Scientist: An arginine stands out at this site on ribonuclease VapC, pairing with a binder aspartate while lying against a binder phenylalanine.

The target is: MSGFAFDTNILIDLLRGFPQARTEIERAAGRGRVWISRTVWLEIMSKGEGEGLRRAQALLSGFGIDELDEEIADRAAALRRERPGLKSPDAIILATALTRGRVLVTRNVKDFPAAMPGIRVPYTL

The starting minibinder is: MTQEELEREIAREARRVAREVVEAGGSDGEAYKRAMSVFFDAFAEAERLGLSILRIANVARREFREAYRRLKAAQ

Predicted structure:
Amino acid sequence: MSGFAFDTNILIDLLRGFPQARTEIERAAGRGRVWISRTVWLEIMSKGEGEGLRRAQALLSGFGIDELDEEIADRAAALRRERPGLKSPDAIILATALTRGRVLVTRNVKDFPAAMPGIRVPYTL
Amino acid sequence: MTQEELEREIAREARRVAREVVEAGGSDGEAYKRAMSVFFDAFAEAERLGLSILRIANVARREFREAYRRLKAAQ
């Protein structure tokens, strides 16, 4: 199964109430299942407390979660050897999407140019 | 409005939308998209009213899924 994996910056936009993020997620849901990696989950859930954390938890419950496993870790390590400037969280996020056959939806054009296969850059803010 | 009242309202809306999809001959993909929209609308309404977002999100997802499956099976 393919579908779409959402990078942390898109989820932050959604939490901030930017309509572009919701519009993109709904568009993606019309074309396939919507996912986040466990790494994206960690980045979102490691911030905030109290009601803000519960709000984030509720929002993330609408997404499937791709767990980090040995295959994804091996691919992420290979990606970092090929691209030394690619930091571990981004390498894992990309490796997760590649391994699971997801299109990675992100605004991080520095590390994930729109021309790169498997990348969708949905909007700019 | 109370938490329980909002939960009932969201459940009715989720079931209504699921029925709309089935009656229109919609695919599983169309149902998934509509379910996501119901989920986001429920999230926004709970937030506006200061009620439990997590409980409402769970109600929206469960009720849509259950209604959709039941109505599809009846076809």

Colleague: That is target Arg22. The binder's second helix runs past it and across target Leu14, Ile25 and Leu59, while the third helix meets target Ala58 and Ser61. All structures and binding outcomes here are predicted, not measured.

Scientist: What do F39A and F43I do in the second helix?

Colleague: Together they are computed to be strongly favorable. Binder Ala39 gives up target Leu59 and Gly62, while Ile43 keeps target Ala58 and Leu59 but leaves Arg55. The backbone of binder Ser37 gains a hydrogen bond to target Arg22. The helix may settle differently, though the contacts hardly explain so large a gain. This becomes the parent sequence.

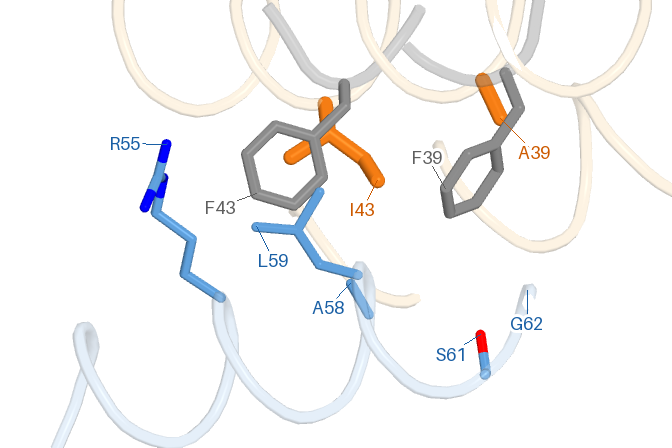
F39A and F43I near target Ala58, Leu59 and Gly62, with old side chains gray, new ones orange and target residues blue. Dashes in these pictures mark polar contacts in a single prediction; the description keeps to bonds found in a majority of the models.

Scientist: And S37Q?

Colleague: It is computed to be neutral, so the parent stays. Glutamine keeps serine's hydrogen bonding to target Glu26 and rests against it, perhaps offsetting the lost bonds to Arg22.

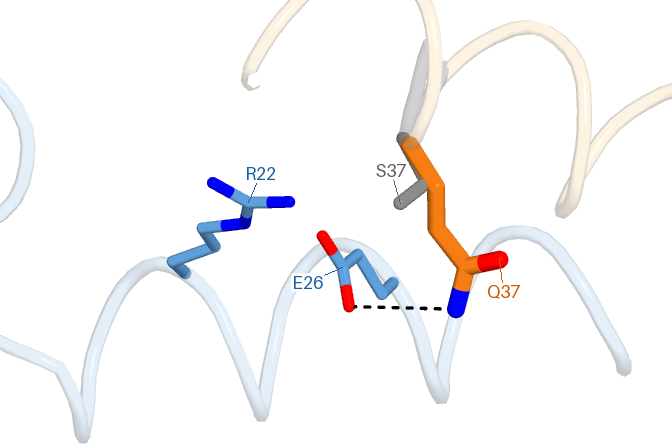
S37Q beside target Arg22 and Glu26.

Scientist: What about I53L, in the third helix?

Colleague: That substitution is computed to be favorable and joins the parent sequence. Leucine stays against target Arg55 but leaves Glu51. Binder Arg61 gains contact with target Ser61 and Gly62, while binder Tyr32 and Lys33 lose some contacts. Moving the side chain's branch away from the backbone may suit the helix better.

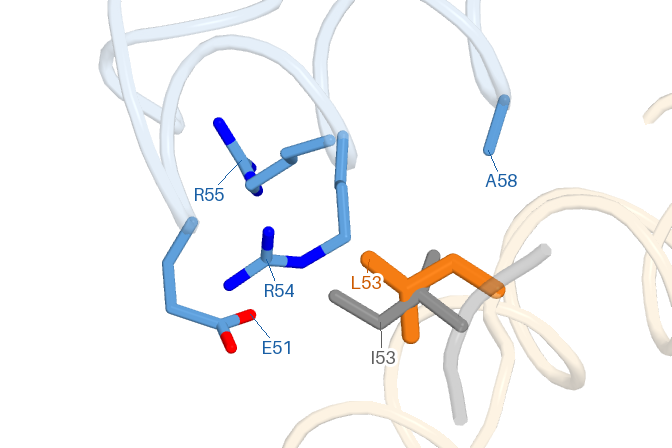
I53L beside target Glu51 and Arg55.

Scientist: How do M36Q and F40V fare?

Colleague: They are computed to be strongly unfavorable, leaving the binder's placement uncertain. In the parent, Met36 only grazes the target, whereas Phe40 spans target Leu14, Arg22, Ile25, Glu26 and Leu59. Valine is probably too short for that largely hydrophobic patch, though the polar glutamine may contribute.

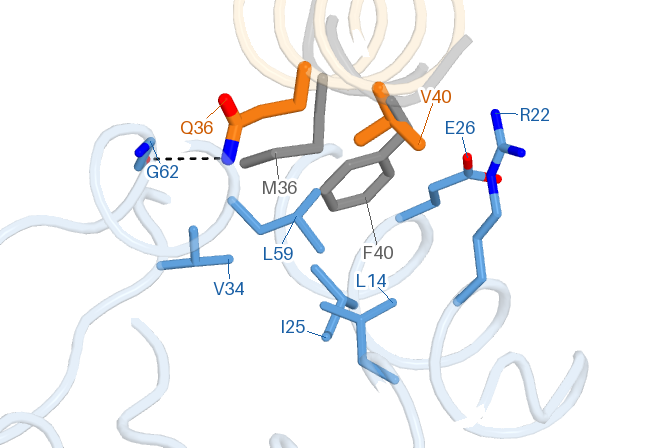
M36Q and F40V near target Leu14, Ile25, Val34 and Leu59.

Scientist: Suppose Y32M, M36V, E47F and A57H come together?

Colleague: This mutant is computed to be very unfavorable. Binder Met32 brushes target Ala29 as tyrosine does, binder Val36 meets target Glu26, and the histidine hydrogen-bonds to target Ala58 and Ser61. But binder Phe47 trades a salt bridge to target Arg55 for packing, and binder Arg61 loses contacts with target Ser61. Those losses may outweigh the additions.

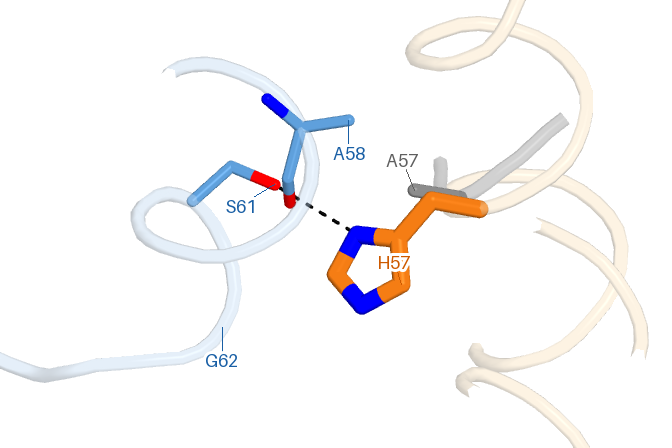
A57H beside target Ala58, Ser61 and Gly62.

Scientist: What of F40L with L53M?

Colleague: The pair is computed to be neutral and is not kept. Of the ring's partners, binder Leu40 retains only target Arg22, while binder Met53 reaches beyond target Arg55 to Glu51 and Arg54. Either leucine is tolerated or methionine compensates.

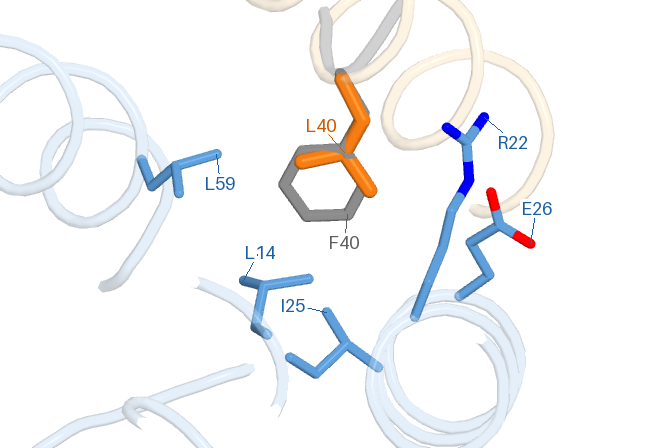
F40L among target Leu14, Arg22, Ile25 and Leu59.

Scientist: And D41Y with E47Y?

Colleague: The computed effect is strongly unfavorable, with no reliable binding arrangement. The parent's Asp41 and Glu47 form salt bridges to target Arg22 and Arg55 respectively, and uncharged tyrosines presumably cannot replace that attraction.

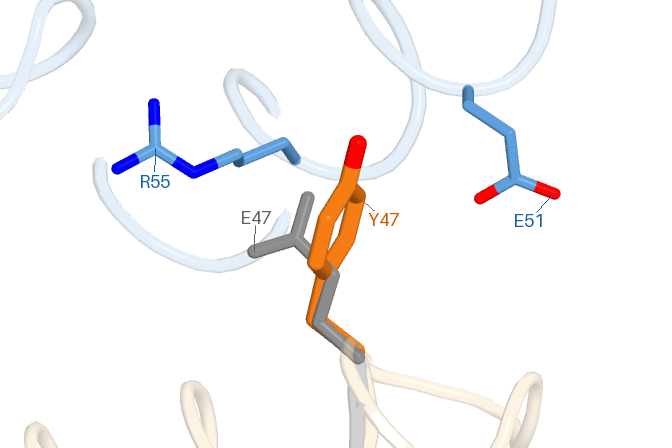
E47Y overlaid on the parent's pose near target Glu51 and Arg55.

Scientist: How about K33Y and S37Y?

Colleague: These are computed to be strongly unfavorable too. Binder Tyr33 adds target Ala29 and Gly30 to lysine's contact with Glu26. Binder Tyr37 also lies against target Glu26 but loses serine's hydrogen bonds to Arg22. Since the neutral S37Q loses those as well, ring bulk seems a likelier cause.

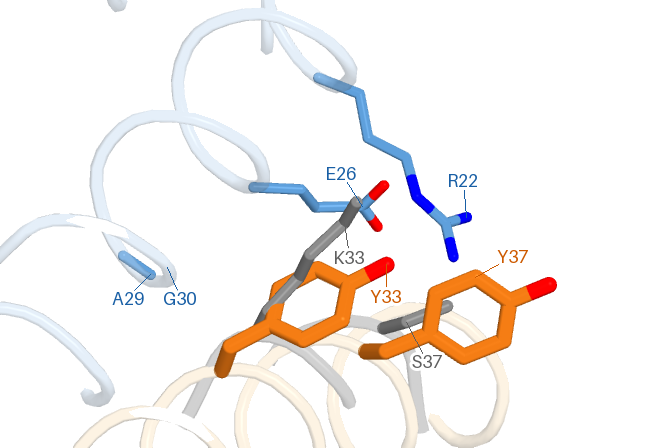
K33Y and S37Y near target Arg22, Glu26, Ala29 and Gly30.

Scientist: What if S37Y accompanies E47W?

Colleague: That is computed to be highly unfavorable, and the binder cannot be placed with confidence. Large rings replace the parent's polar links to target Arg22 and Arg55, and either substitution could be responsible.

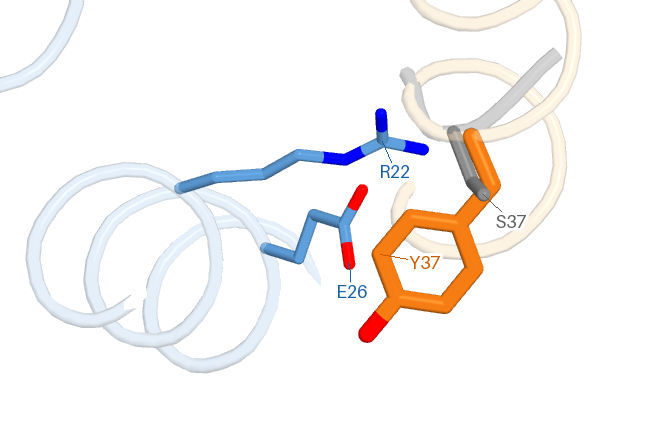
S37Y overlaid on the parent's pose beside target Arg22 and Glu26.

Scientist: What happens with G29W, I43K, E47Q and R61S?

Colleague: The combination is computed to be strongly unfavorable, with its docking unresolved. Tryptophan adds bulk near target Ala29 and Gly30, lysine brings charge to nonpolar target Ala58 and Leu59, and glutamine cannot form the salt bridge to target Arg55. Binder Arg61, which hydrogen-bonds to target Ser61, is also gone. Any of these could matter.

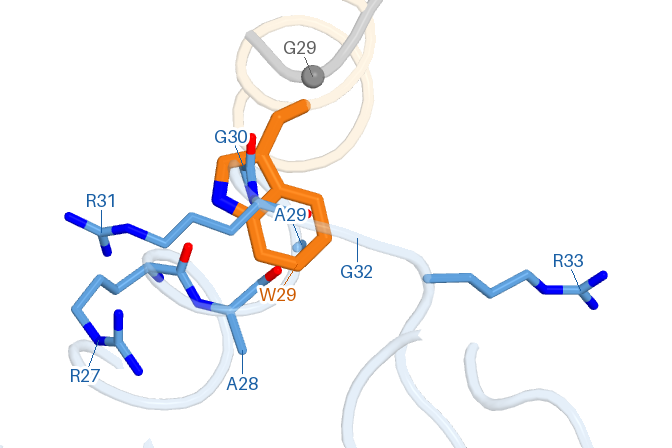
G29W overlaid on the parent's pose near target Ala29 and Gly30.

Scientist: And F40V with N58T?

Colleague: This mutant is computed to be very unfavorable. Binder Val40 reaches only target Arg22, abandoning the hydrophobic patch, and binder Thr58 loses asparagine's faint touch on target Ser61. The missing ring seems the likelier cause. Leucine shows the same lone contact in a neutral mutant, so valine's smaller size or poorer fit in helices may count.

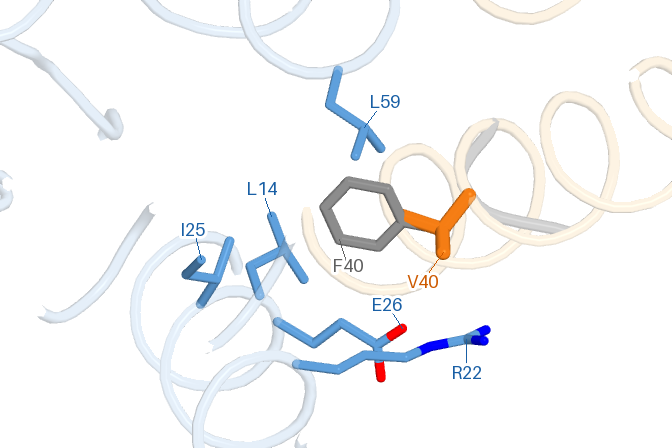
F40V among target Leu14, Arg22, Ile25 and Leu59.

Scientist: What do K33R, F40I, I43R and R61F give?

Colleague: They are computed to be strongly unfavorable, and no dependable complex emerges. Arginine preserves the charge beside target Glu26, but the binder loses its Phe40 ring, its nonpolar Ile43 against target Ala58 and Leu59, and its hydrogen bonds to target Ser61. Their effects cannot be separated.

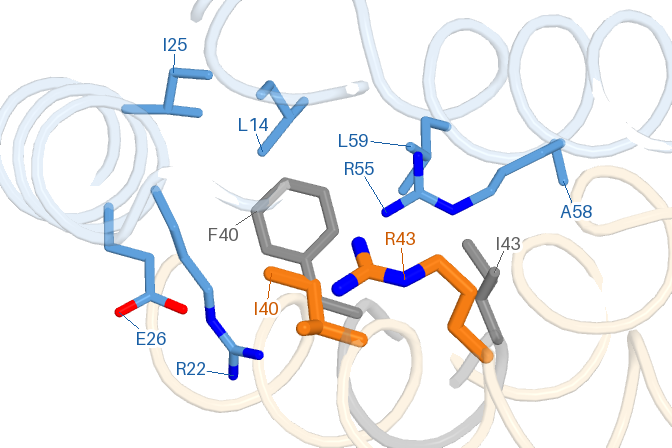
F40I and I43R overlaid on the parent's pose near target Ile25, Arg55 and Leu59.

Scientist: How do K33M and M36V compare?

Colleague: Their computed effect is neutral, leaving the parent unchanged. Binder Met33 keeps target Glu26, and both new side chains meet target Ala29. These positions appear to allow some variety.

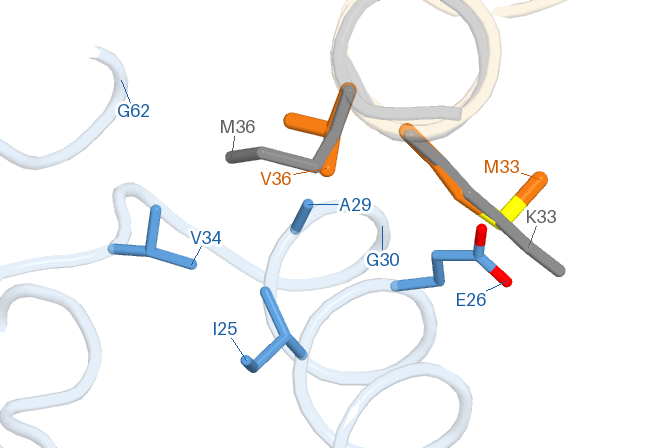
K33M and M36V near target Glu26 and Ala29.

Scientist: And M36Q, F40M, E47L and A57K?

Colleague: That set is computed to be highly unfavorable, with no trustworthy placement. It removes both the ring on the hydrophobic patch and the salt bridge to target Arg55, plausibly the main costs. It also puts polar side chains where the parent skims target Ile25 and Ala58.

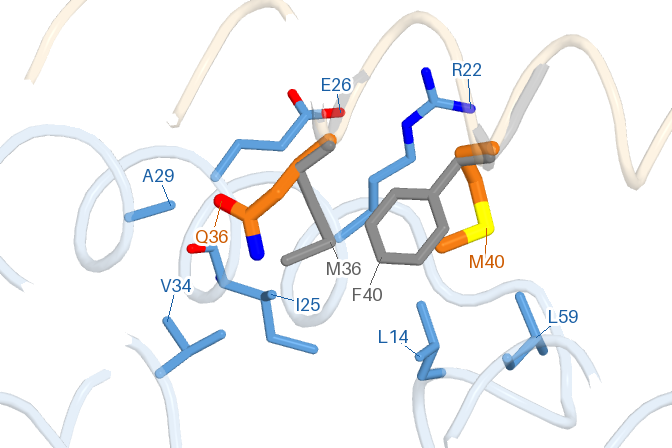
M36Q and F40M overlaid on the parent's pose near target Ile25, Val34 and Leu59.

Scientist: What about Y32R, A39F, I43F and A57V?

Colleague: This mutant is computed to be favorable and becomes the parent sequence. Where tyrosine only grazes target Ala29, binder Arg32 hydrogen-bonds to its backbone and lies along target Gly32 and Arg33. Binder Phe39 regains target Leu59 and Gly62, binder Phe43 regains target Arg55, and binder Val57 sits more fully against target Ala58. Broader coverage may explain the gain, but the rings cannot claim the credit, since replacing them is computed to be favorable in the starting sequence.

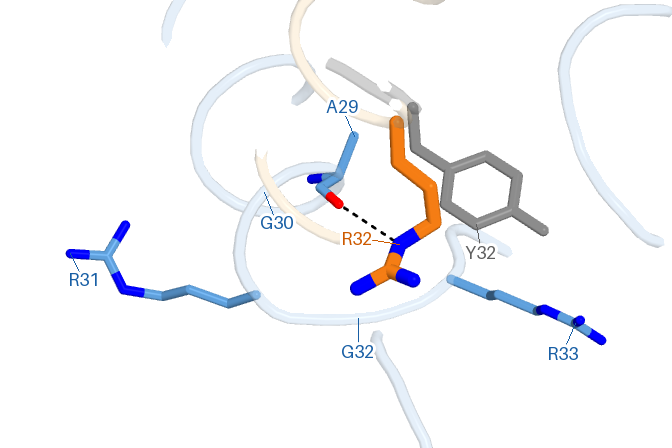
Y32R beside target Ala29, Gly32 and Arg33.

Scientist: And L54W?

Colleague: It is computed to be neutral, so leucine stays. Tryptophan extends the contact from target Ala58 to Gln57 and Ser61 without evident benefit.

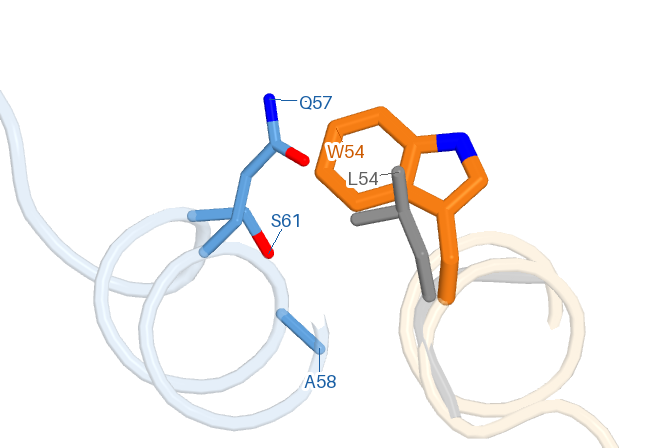
L54W beside target Gln57, Ala58 and Ser61.

Scientist: Which sequence comes out best overall?

Colleague: The current parent, which differs from the start by Y32R, I53L and A57V. It is computed to be far more favorable than the start, with a confidently predicted interface.

Its sequence is: MTQEELEREIAREARRVAREVVEAGGSDGEARKRAMSVFFDAFAEAERLGLSLLRIVNVARREFREAYRRLKAAQ

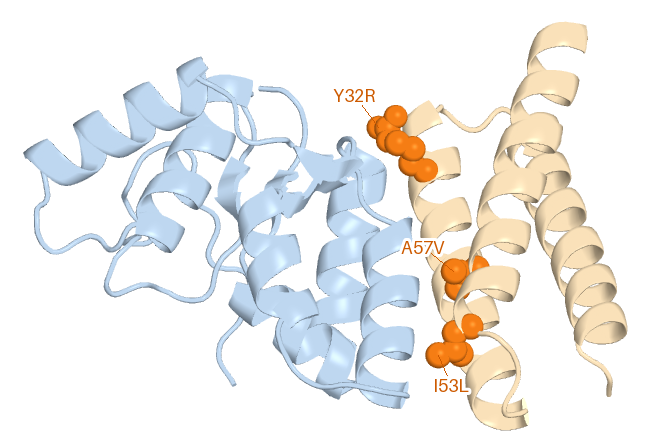
The final complex, with the target pale blue, the binder pale orange, and the Y32R, I53L and A57V side chains as orange spheres.

Scientist: So what does this target want from a binder?

Colleague: The predictions favor a large hydrophobic side chain, Phe40, against target Leu14, Ile25 and Leu59, flanked by the binder's acidic Asp41 and Glu47 facing target Arg22 and Arg55. They favor leucine over isoleucine at binder position 53. As a group, they also favor binder Arg32 reaching the target backbone and nonpolar residues at 39, 43 and 57 covering target Ala58 and Leu59.

In the binder, they disfavor valine or isoleucine at 40, tyrosine at 37, positive charge at 43 and loss of the acid at 47. Each of those warnings comes from combined substitutions, so each remains an inference.